User: The target is a peptidase metallopeptidase domain-containing protein from Cyanobacteriota.

Target sequence: MQVDPCPPVQAQQIRTDPLRRSDLTNAPGYGSRLAISSSGFPVLPRWCVWVQPAQSVEPNRWERRWFGAVDRALDEWSAVLPIIRVDDPERAHIRVERRRPPRRRLADGWRASNGRSVLQVLEVQRQGVWRLEPQVTVMVSPELRAESQQATALHELGHAFGLWAHSLVPSDAMAPVQGASPVLKLSPRDQRTLEWMRQQPSQFGLPLSPTP

Starting binder: MSEPRIINGKLVADSNNEHPDTDELLSAETLDEFEDAVRKYGAALIEEGVLDPEDIAEARREVEERNR

Computed backbone of the complex, before any changes:
Amino acid sequence: MQVDPCPPVQAQQIRTDPLRRSDLTNAPGYGSRLAISSSGFPVLPRWCVWVQPAQSVEPNRWERRWFGAVDRALDEWSAVLPIIRVDDPERAHIRVERRRPPRRRLADGWRASNGRSVLQVLEVQRQGVWRLEPQVTVMVSPELRAESQQATALHELGHAFGLWAHSLVPSDAMAPVQGASPVLKLSPRDQRTLEWMRQQPSQFGLPLSPTP
Amino acid sequence: MSEPRIINGKLVADSNNEHPDTDELLSAETLDEFEDAVRKYGAALIEEGVLDPEDIAEARREVEERNR
């Protein structure tokens, strides 16, 4: 009997769960700066990821560049996380969109962030079971050269996989600013922080208890 | 430095890297509009690493094909 690893959403409702800094003294890397909820880190043992498909029958050069950048970023994360690609956004925990974040007007013109990640904590019903889930939308701007798109995707997916903080080390994927040489790979610090976070107790992904 | 923040009940993180808007260049309908946008913005977009010269050349070809 085949178990569906990424069943579609049947129902959902918003859960208010304040996030705070973890402040754990023995956290490696930047673990003490990570956002955490009262239910634990917003992480899952396995991630279902949807990437926005091409609008046209055949993707053009710009779409192929963007897909290639996102694919390479996901490949880097898939070396350290269980990731399943899905073709239906209702089956996903993470939805990666080919979209420029909202722009803002400056004196010398409009500017937009290279990428944005947005987390909502939800109670989600799948196959008749309610679970606490992180639901993340990742925006990676199509208006960037390939290496900048890949570095942006790598960074924003780091947030999506639960790393809601920044590293102080410029060579880390989770550094807040990319320099002249974009970061295209996870650092040992990124990996240690991720591994530690995934070992912490969390209610995310577990069936919800009945209300007392 | 921009850290993750709460907006409308959601946690939001923006990249601190930003780029100028490419809409005038990439949405140009005529070659005159395209070349005007390249004149105004092209060097800055290349310098900031938003587009490379091949990107601009390909965009020009796309405008040319739409107007043949």
């Amino acid at each position: 009997m085949q178990v569906d690893p990424c069943p579609p959403v049947q129902a959902q409702q918003i859960r208010t769960d304040p996030l705070r800094r973890s402040d754990l003294t023995n956290a490696p890397g930047y673990g003490s700066r990570l956002a955490i909820s009262s239910s634990g880190f917003p992480v899952l043992p396995r991630w279902c990821v949807w990437v926005q498909p091409a609008q046209s029958v055949e993707p053009n050069r710009w779409e192929r560049r963007w897909f290639g950048a996102v694919d390479r970023a996901l490949d880097e994360w898939s070396a350290v996380l269980p990731i399943i690609r899905v073709d239906d956004p209702e089956r996903a925990h993470i939805r990666v969109e080919r979209r420029r974040p909202p722009r803002r007007r400056l004196a010398d013109g409009w500017r937009a962030s290279n990428g944005r990640s947005v987390l909502q904590v939800l109670e989600v019903q799948r196959q008749g079971v309610w679970r606490l889930e992180p639901q993340v939308t990742v925006m990676v701007s199509p208006e960037l050269r390939a290496e900048s798109q890949q570095a942006t995707a790598l960074h924003e997916l780091g947030h999506a996989f639960g790393l809601w903080a920044h590293s102080l080390v410029p060579s880390d994927a989770m550094a807040p600013v990319q320099g002249a040489s974009p970061v295209l790979k996870l650092s040992p610090r990124d990996q240690r922080t991720l591994e530690w976070m995934r070992q912490q107790p969390s209610q995310f992904g577990l069936p919800l208890s009945p209300t007392p | 430095m921009s850290e993750p923040r709460i907006i409308n009940g959601k946690l939001v993180a923006d990249s601190n890297n930003e780029h100028p808007d490419t809409d005038e260049l990439l949405s140009a309908e005529t070659l005159d509009e395209f070349e005007d946008a390249v004149r105004k913005y092209g060097a800055a977009l290349i310098e900031e690493g938003v587009l490379d010269p091949e990107d601009i050349a390909e965009a020009r070809r796309e405008v040319e094909e739409r107007n043949r």

Advisor: All structures and outcomes here are computed predictions, not laboratory measurements.

User: Does K10Q/H19F/V50I bind more tightly or more loosely than the starting design?

Advisor: More loosely, by prediction, so the start remains the working design. Binder His19 nestles among target Arg100, Ala112, Asn114, Glu143 and Leu144 and hydrogen-bonds to Ser141. Phenylalanine, lacking polar ring atoms, keeps only the backbone bond to Ala112. Binder Gln10 loses target Gln120, while Ile50 retains valine's backbone bond. Position 19 is the likeliest cause.

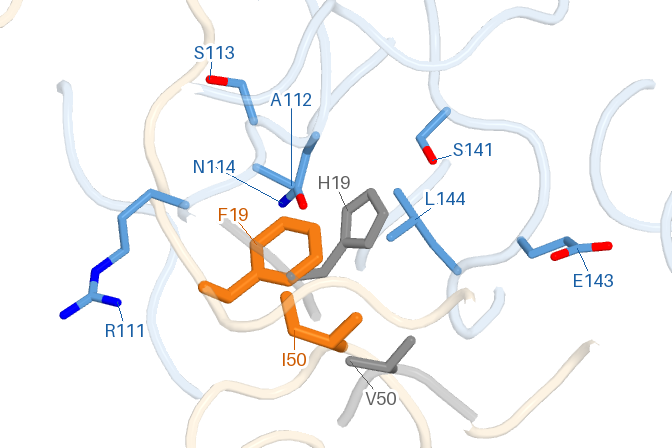
H19F and V50I with target Ala112, Ser141 and Glu143, showing old side chains in gray, new ones in orange and target residues in blue. Here and below, any dashes link polar atoms that lie close in one sampled model; the description keeps to bonds found in a majority of the models.

User: Any binding penalty from I6Y/N16G/E62D?

Advisor: None; the prediction is a gain, and this becomes the working design. Where binder Ile6 had no stable contact, tyrosine rests against target Pro18 and hydrogen-bonds to Leu19's backbone. Binder Gly16 trades packing on target Pro176 and Val177 for a backbone bond to Pro176. Binder Asp62 keeps a hydrogen bond to target Trp62 and adds a salt bridge to Arg61. Any of the three could contribute.

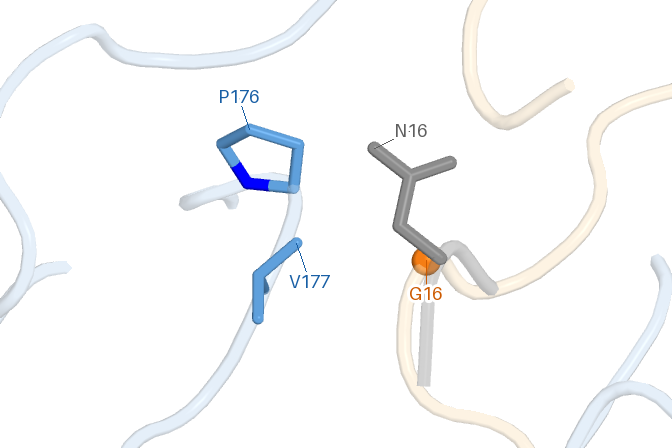
N16G with target Pro176 and Val177.

User: What does N17I/E48R do to binding?

Advisor: Improvement, predicted to be large, so both swaps carry forward. Binder Ile17 gives up asparagine's bonds to target Asn114 and Gln178 but stays against Val177, a suitably nonpolar partner. Nearby, binder Ser15 gains contacts with target Asn114 and His155. Binder Arg48 forfeits glutamate's salt bridge to target Arg111, so a better-seated loop around position 17 is the more plausible explanation.

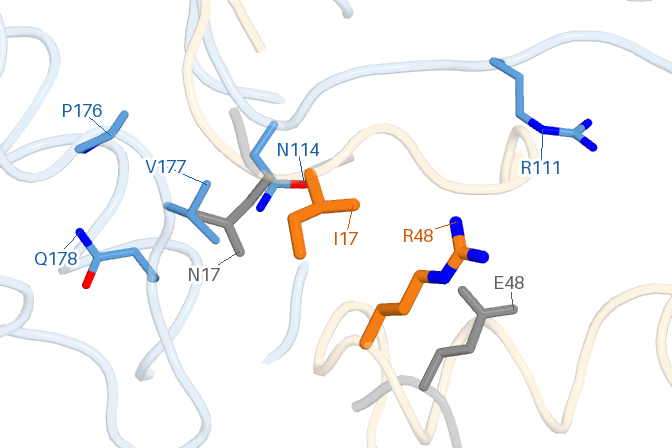
N17I and E48R with target Arg111, Asn114 and Val177.

User: Does S2T/I17K/E58K bind less well than the working design?

Advisor: Yes, much less well in the model. Binder Lys17 still touches target Val177, but brings charge to a nonpolar contact. Lysine at binder position 58 removes the salt bridge to target Arg61 and may repel it. Binder Thr2, like serine, only grazes the target.

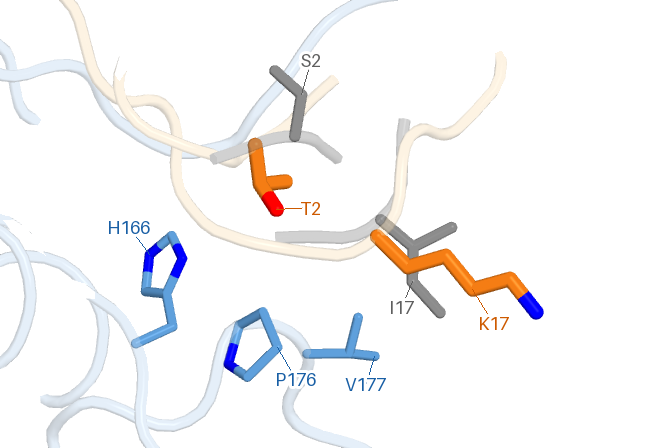
I17K and S2T with target His166, Pro176 and Val177.

User: What happens to affinity with Y6F/P20D?

Advisor: Predicted affinity falls sharply, and no reliable pose emerges. Binder Phe6 lacks the hydroxyl that probably bonds to target Leu19. Binder Pro20 only brushes target Trp110 and Arg111, but its rigidity may shape that strand. Either loss could matter.

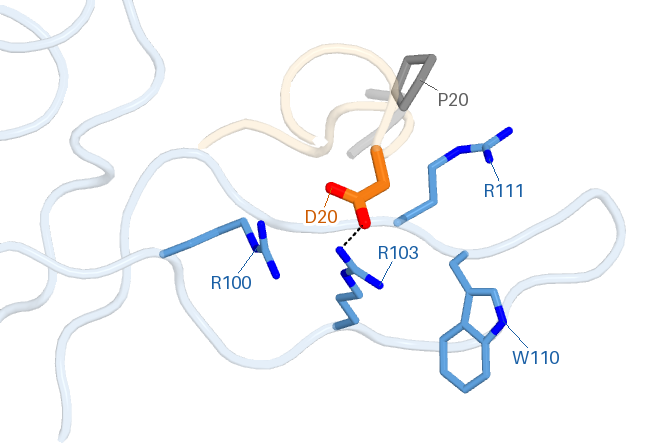
P20D with target Arg103, Trp110 and Arg111.

User: Is binding preserved in H19F/R60E?

Advisor: No, it is predicted to be greatly reduced. Binder His19 bonds to target Ala112 and Asn114, whereas phenylalanine merely skims Trp110 and Arg111. Neighboring binder Asp21 also loses its backbone bond to target Trp110. Binder position 60 has no lasting contact either way, which again casts suspicion on Phe19.

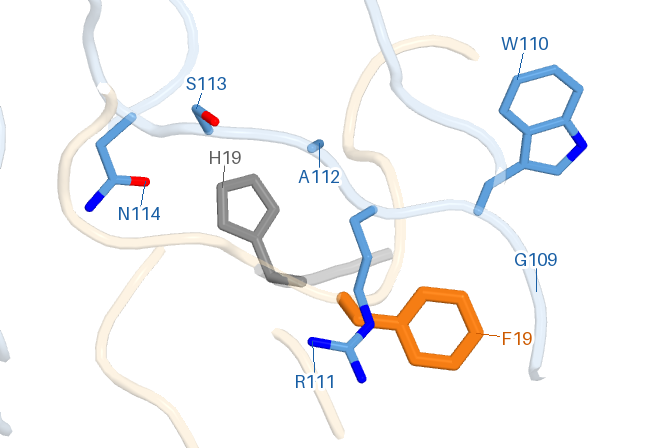
H19F with target Trp110, Ala112 and Asn114.

User: Is I17R/L51A tighter or looser than the working design?

Advisor: Far looser, as modelled. Binder Arg17 still meets target Val177, though with a charged side chain. Binder Leu51 lies against target Trp62, which alanine no longer reaches, and binder Asp55 loses that ring too. Thinner packing there may be costly.

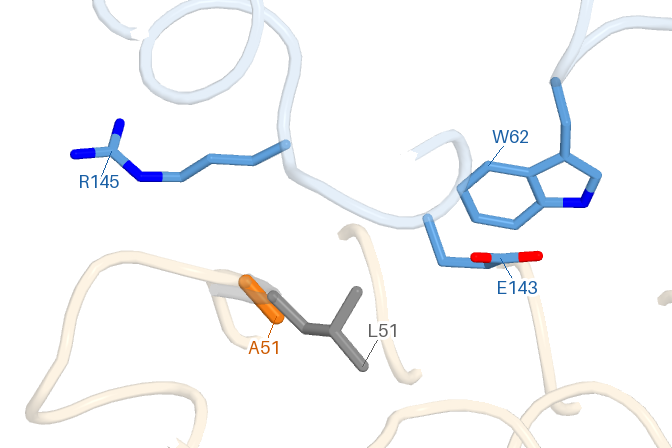
L51A with target Trp62 and Arg145.

User: Does K10Q/D55P carry a penalty?

Advisor: Yes, a heavy predicted one, with no dependable pose. In the working design, binder Lys10 lies across target Val118 and Gln120, while binder Asp55 touches target Trp62 and pairs with Arg65. Proline removes that charge and could distort the helix.

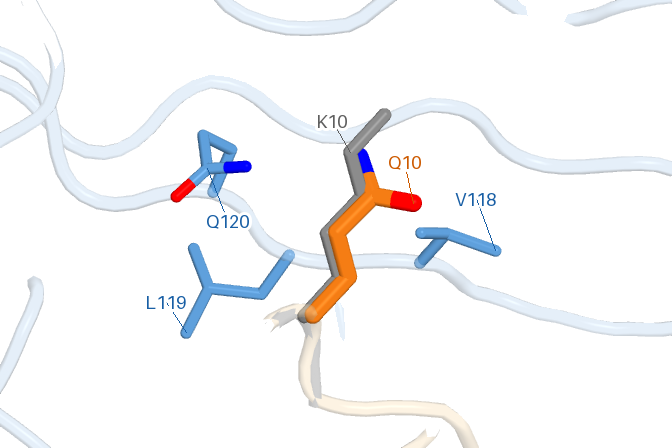
K10Q with target Val118 and Gln120.

User: How would you sum up M1I/E18L/D23Y?

Advisor: Decline, predicted to be steep, and the binder's placement becomes uncertain. Binder Met1 normally touches target Pro176, while binder Glu18 and Asp23 form salt bridges to target Arg104 and Arg100. Leucine and tyrosine cannot balance those positive charges, a likely source of the loss.

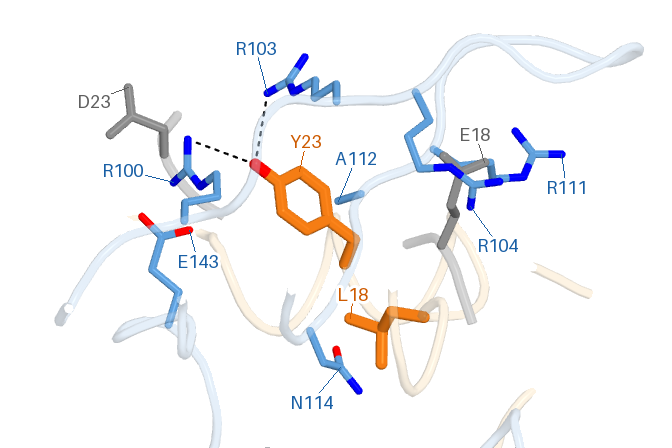
E18L and D23Y with target Arg100, Arg103 and Arg104.

User: Is K10V/L11F a weaker binder than the working design?

Advisor: No, it is expected to bind about as well, and the working design stays. Binder Val10 keeps target Val118 but loses Gln120. Binder Phe11 retains leucine's contacts with target Leu19, Leu119 and Trp164 and also reaches Ala35. This hydrophobic pocket seems to accept a ring.

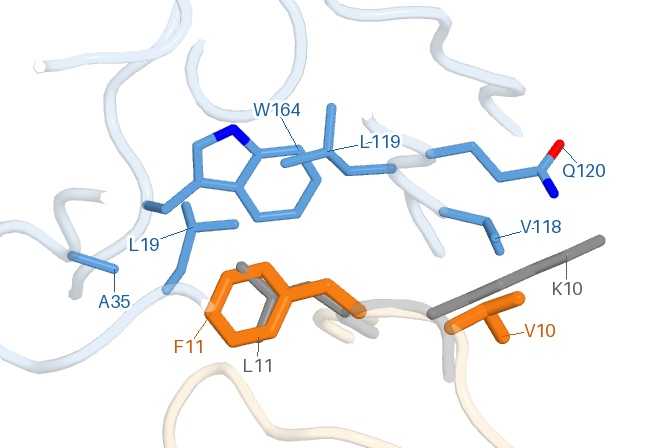
L11F and K10V with target Leu19, Ala35, Val118 and Trp164.

User: How does affinity respond to L11F/D14Q/E58A?

Advisor: Computed affinity drops a long way. Binder Phe11 sits as it does alongside Val10, where it is tolerated, so the other swaps look responsible. Binder Gln14 replaces a salt bridge to target Arg116 with hydrogen bonds to Arg116 and Ser113, and binder Ala58 loses the bridge to target Arg61. Their separate costs are unknown.

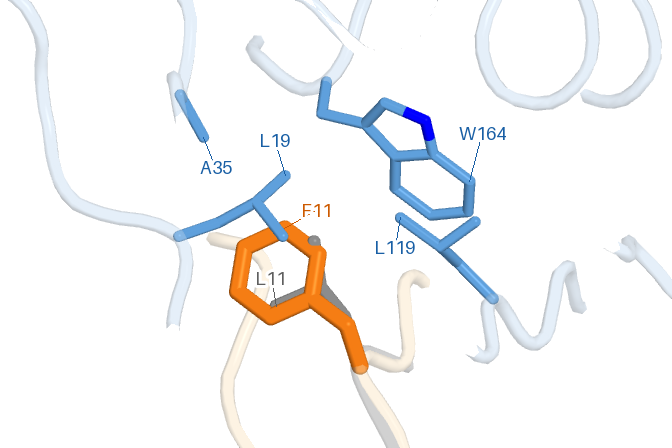
L11F with target Leu19, Ala35, Leu119 and Trp164.

User: Does binding hold up in M1L/L11R/A13L?

Advisor: No, the model shows a large reduction. Binder Arg11 keeps leucine's contacts and bonds to target Leu19's backbone, but puts charge in a greasy pocket. Binder Leu13 extends past target His159 and Trp164 to His166, perhaps crowding a space that fits alanine. Binder Leu1 loses methionine's contact with target Pro176.

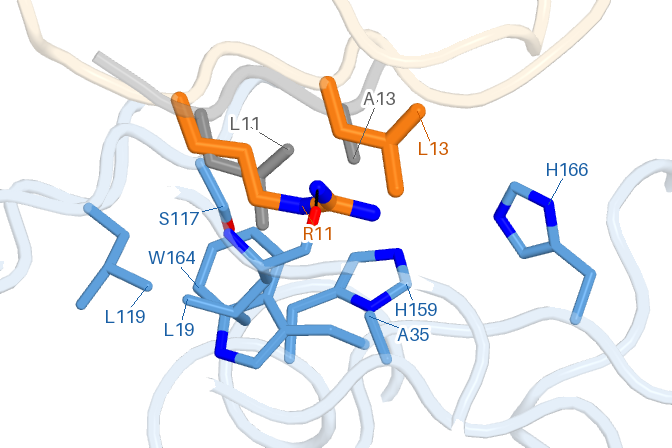
A13L and L11R with target Leu119, His159, Trp164 and His166.

User: Does A13D/H19F tighten or loosen binding?

Advisor: It is predicted to loosen it greatly, leaving no trustworthy pose. Aspartate adds bulk and charge where binder Ala13 tucks against target His159 and Trp164. Binder Phe19 also cannot make histidine's hydrogen bond to target Asn114, so neither swap can be blamed alone.

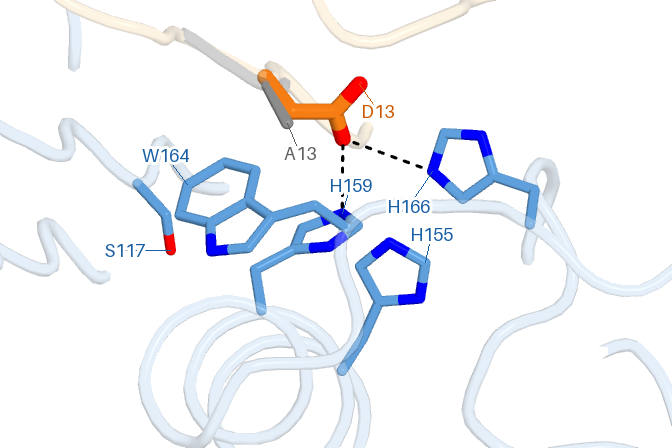
A13D with target Ser117, His159 and Trp164.

User: Is there a cost to M1R/D55N/E58L?

Advisor: Yes, a large predicted cost, and the pose is unresolved. Besides replacing binder Met1 at target Pro176, this neutralizes binder Asp55 and Glu58, the partners of target Arg65 and Arg61. Those lost charges probably matter, since asparagine closely matches aspartate's shape.

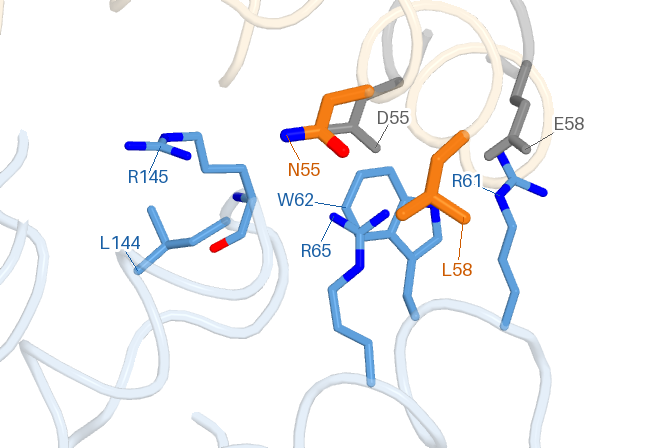
D55N and E58L, overlaid on the earlier design's pose, with target Arg61, Trp62 and Arg65.

User: What is the verdict on T22L/A44E?

Advisor: Improvement, by prediction, making this the working design. Binder Thr22 hardly reaches target Arg100, whereas leucine rests against Glu143. Binder Ala44 has no stable contact, but glutamate pairs with target Arg111, restoring the kind of bridge Glu48 once made. Binder Asp23 also gains a bridge to target Arg103. Both swaps may help.

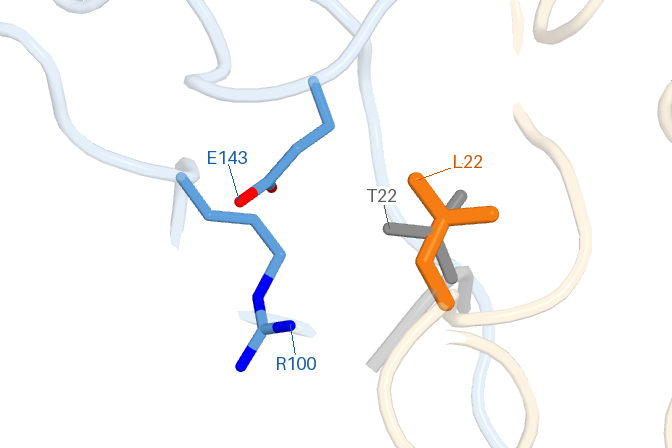
T22L with target Arg100 and Glu143.

User: Does E3T/R5M/L11I bind less well than that?

Advisor: Yes, far less well in the prediction. Binder Thr3 loses glutamate's salt bridge to target Arg33. Binder Met5 removes a positive charge near target Arg116, which ought to help. Binder Ile11 keeps leucine's partners, though its branching could fit differently. The contacts don't fully explain so large a drop.

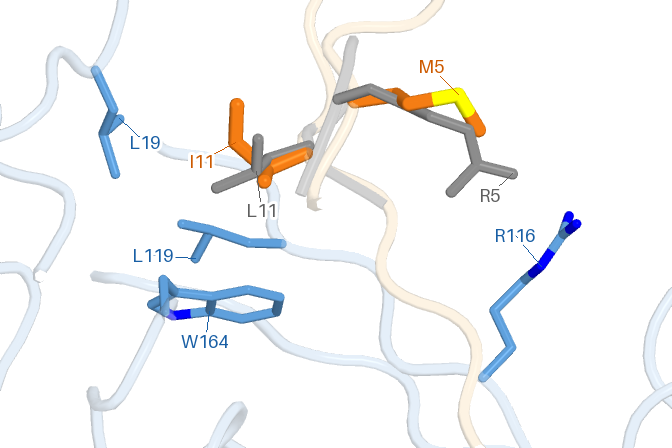
L11I and R5M with target Leu19, Arg116, Leu119 and Trp164.

User: Which design is best overall?

Advisor: The one carrying I6Y/N16G/N17I/T22L/A44E/E48R/E62D. It is predicted to bind far better than the start, with a confidently modelled interface.

Final binder: MSEPRYINGKLVADSGIEHPDLDELLSAETLDEFEDAVRKYGAELIERGVLDPEDIAEARRDVEERNR

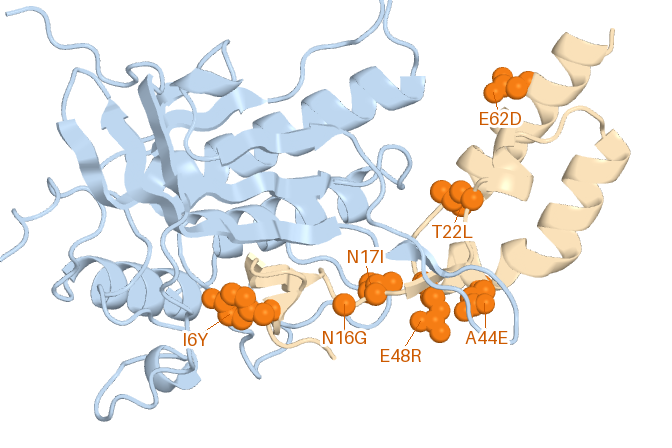
The whole final complex, with the target in pale blue, the binder in pale orange and side chains that differ from the start as orange spheres.

User: What does this target want from a binder?

Advisor: The predictions favor binder strands that pair with the target's backbone, through positions 11 and 13 at target Leu119 and Ser117, and position 19 at target Ala112. They favor leucine or phenylalanine at binder 11, a small alanine at 13 and histidine at 19. The best design also has binder Tyr6 on target Pro18, Gly16 and nonpolar Ile17 in the loop by target Val177, Leu22 on target Glu143 and Leu51 on target Trp62.

The target's arginines favor acidic partners: binder 3 for Arg33, 14 for Arg116, 18 for Arg104, 21 and 23 for Arg100 and Arg103, 44 for Arg111, 55 for Arg65, and 58 and 62 for Arg61.

Because the swaps come in groups, individual effects remain inferences. Still, the predictions argue against positive charge at binder 11 or 17, bulk or charge at 13, phenylalanine at 19, and removing those acids, particularly at 55 and 58.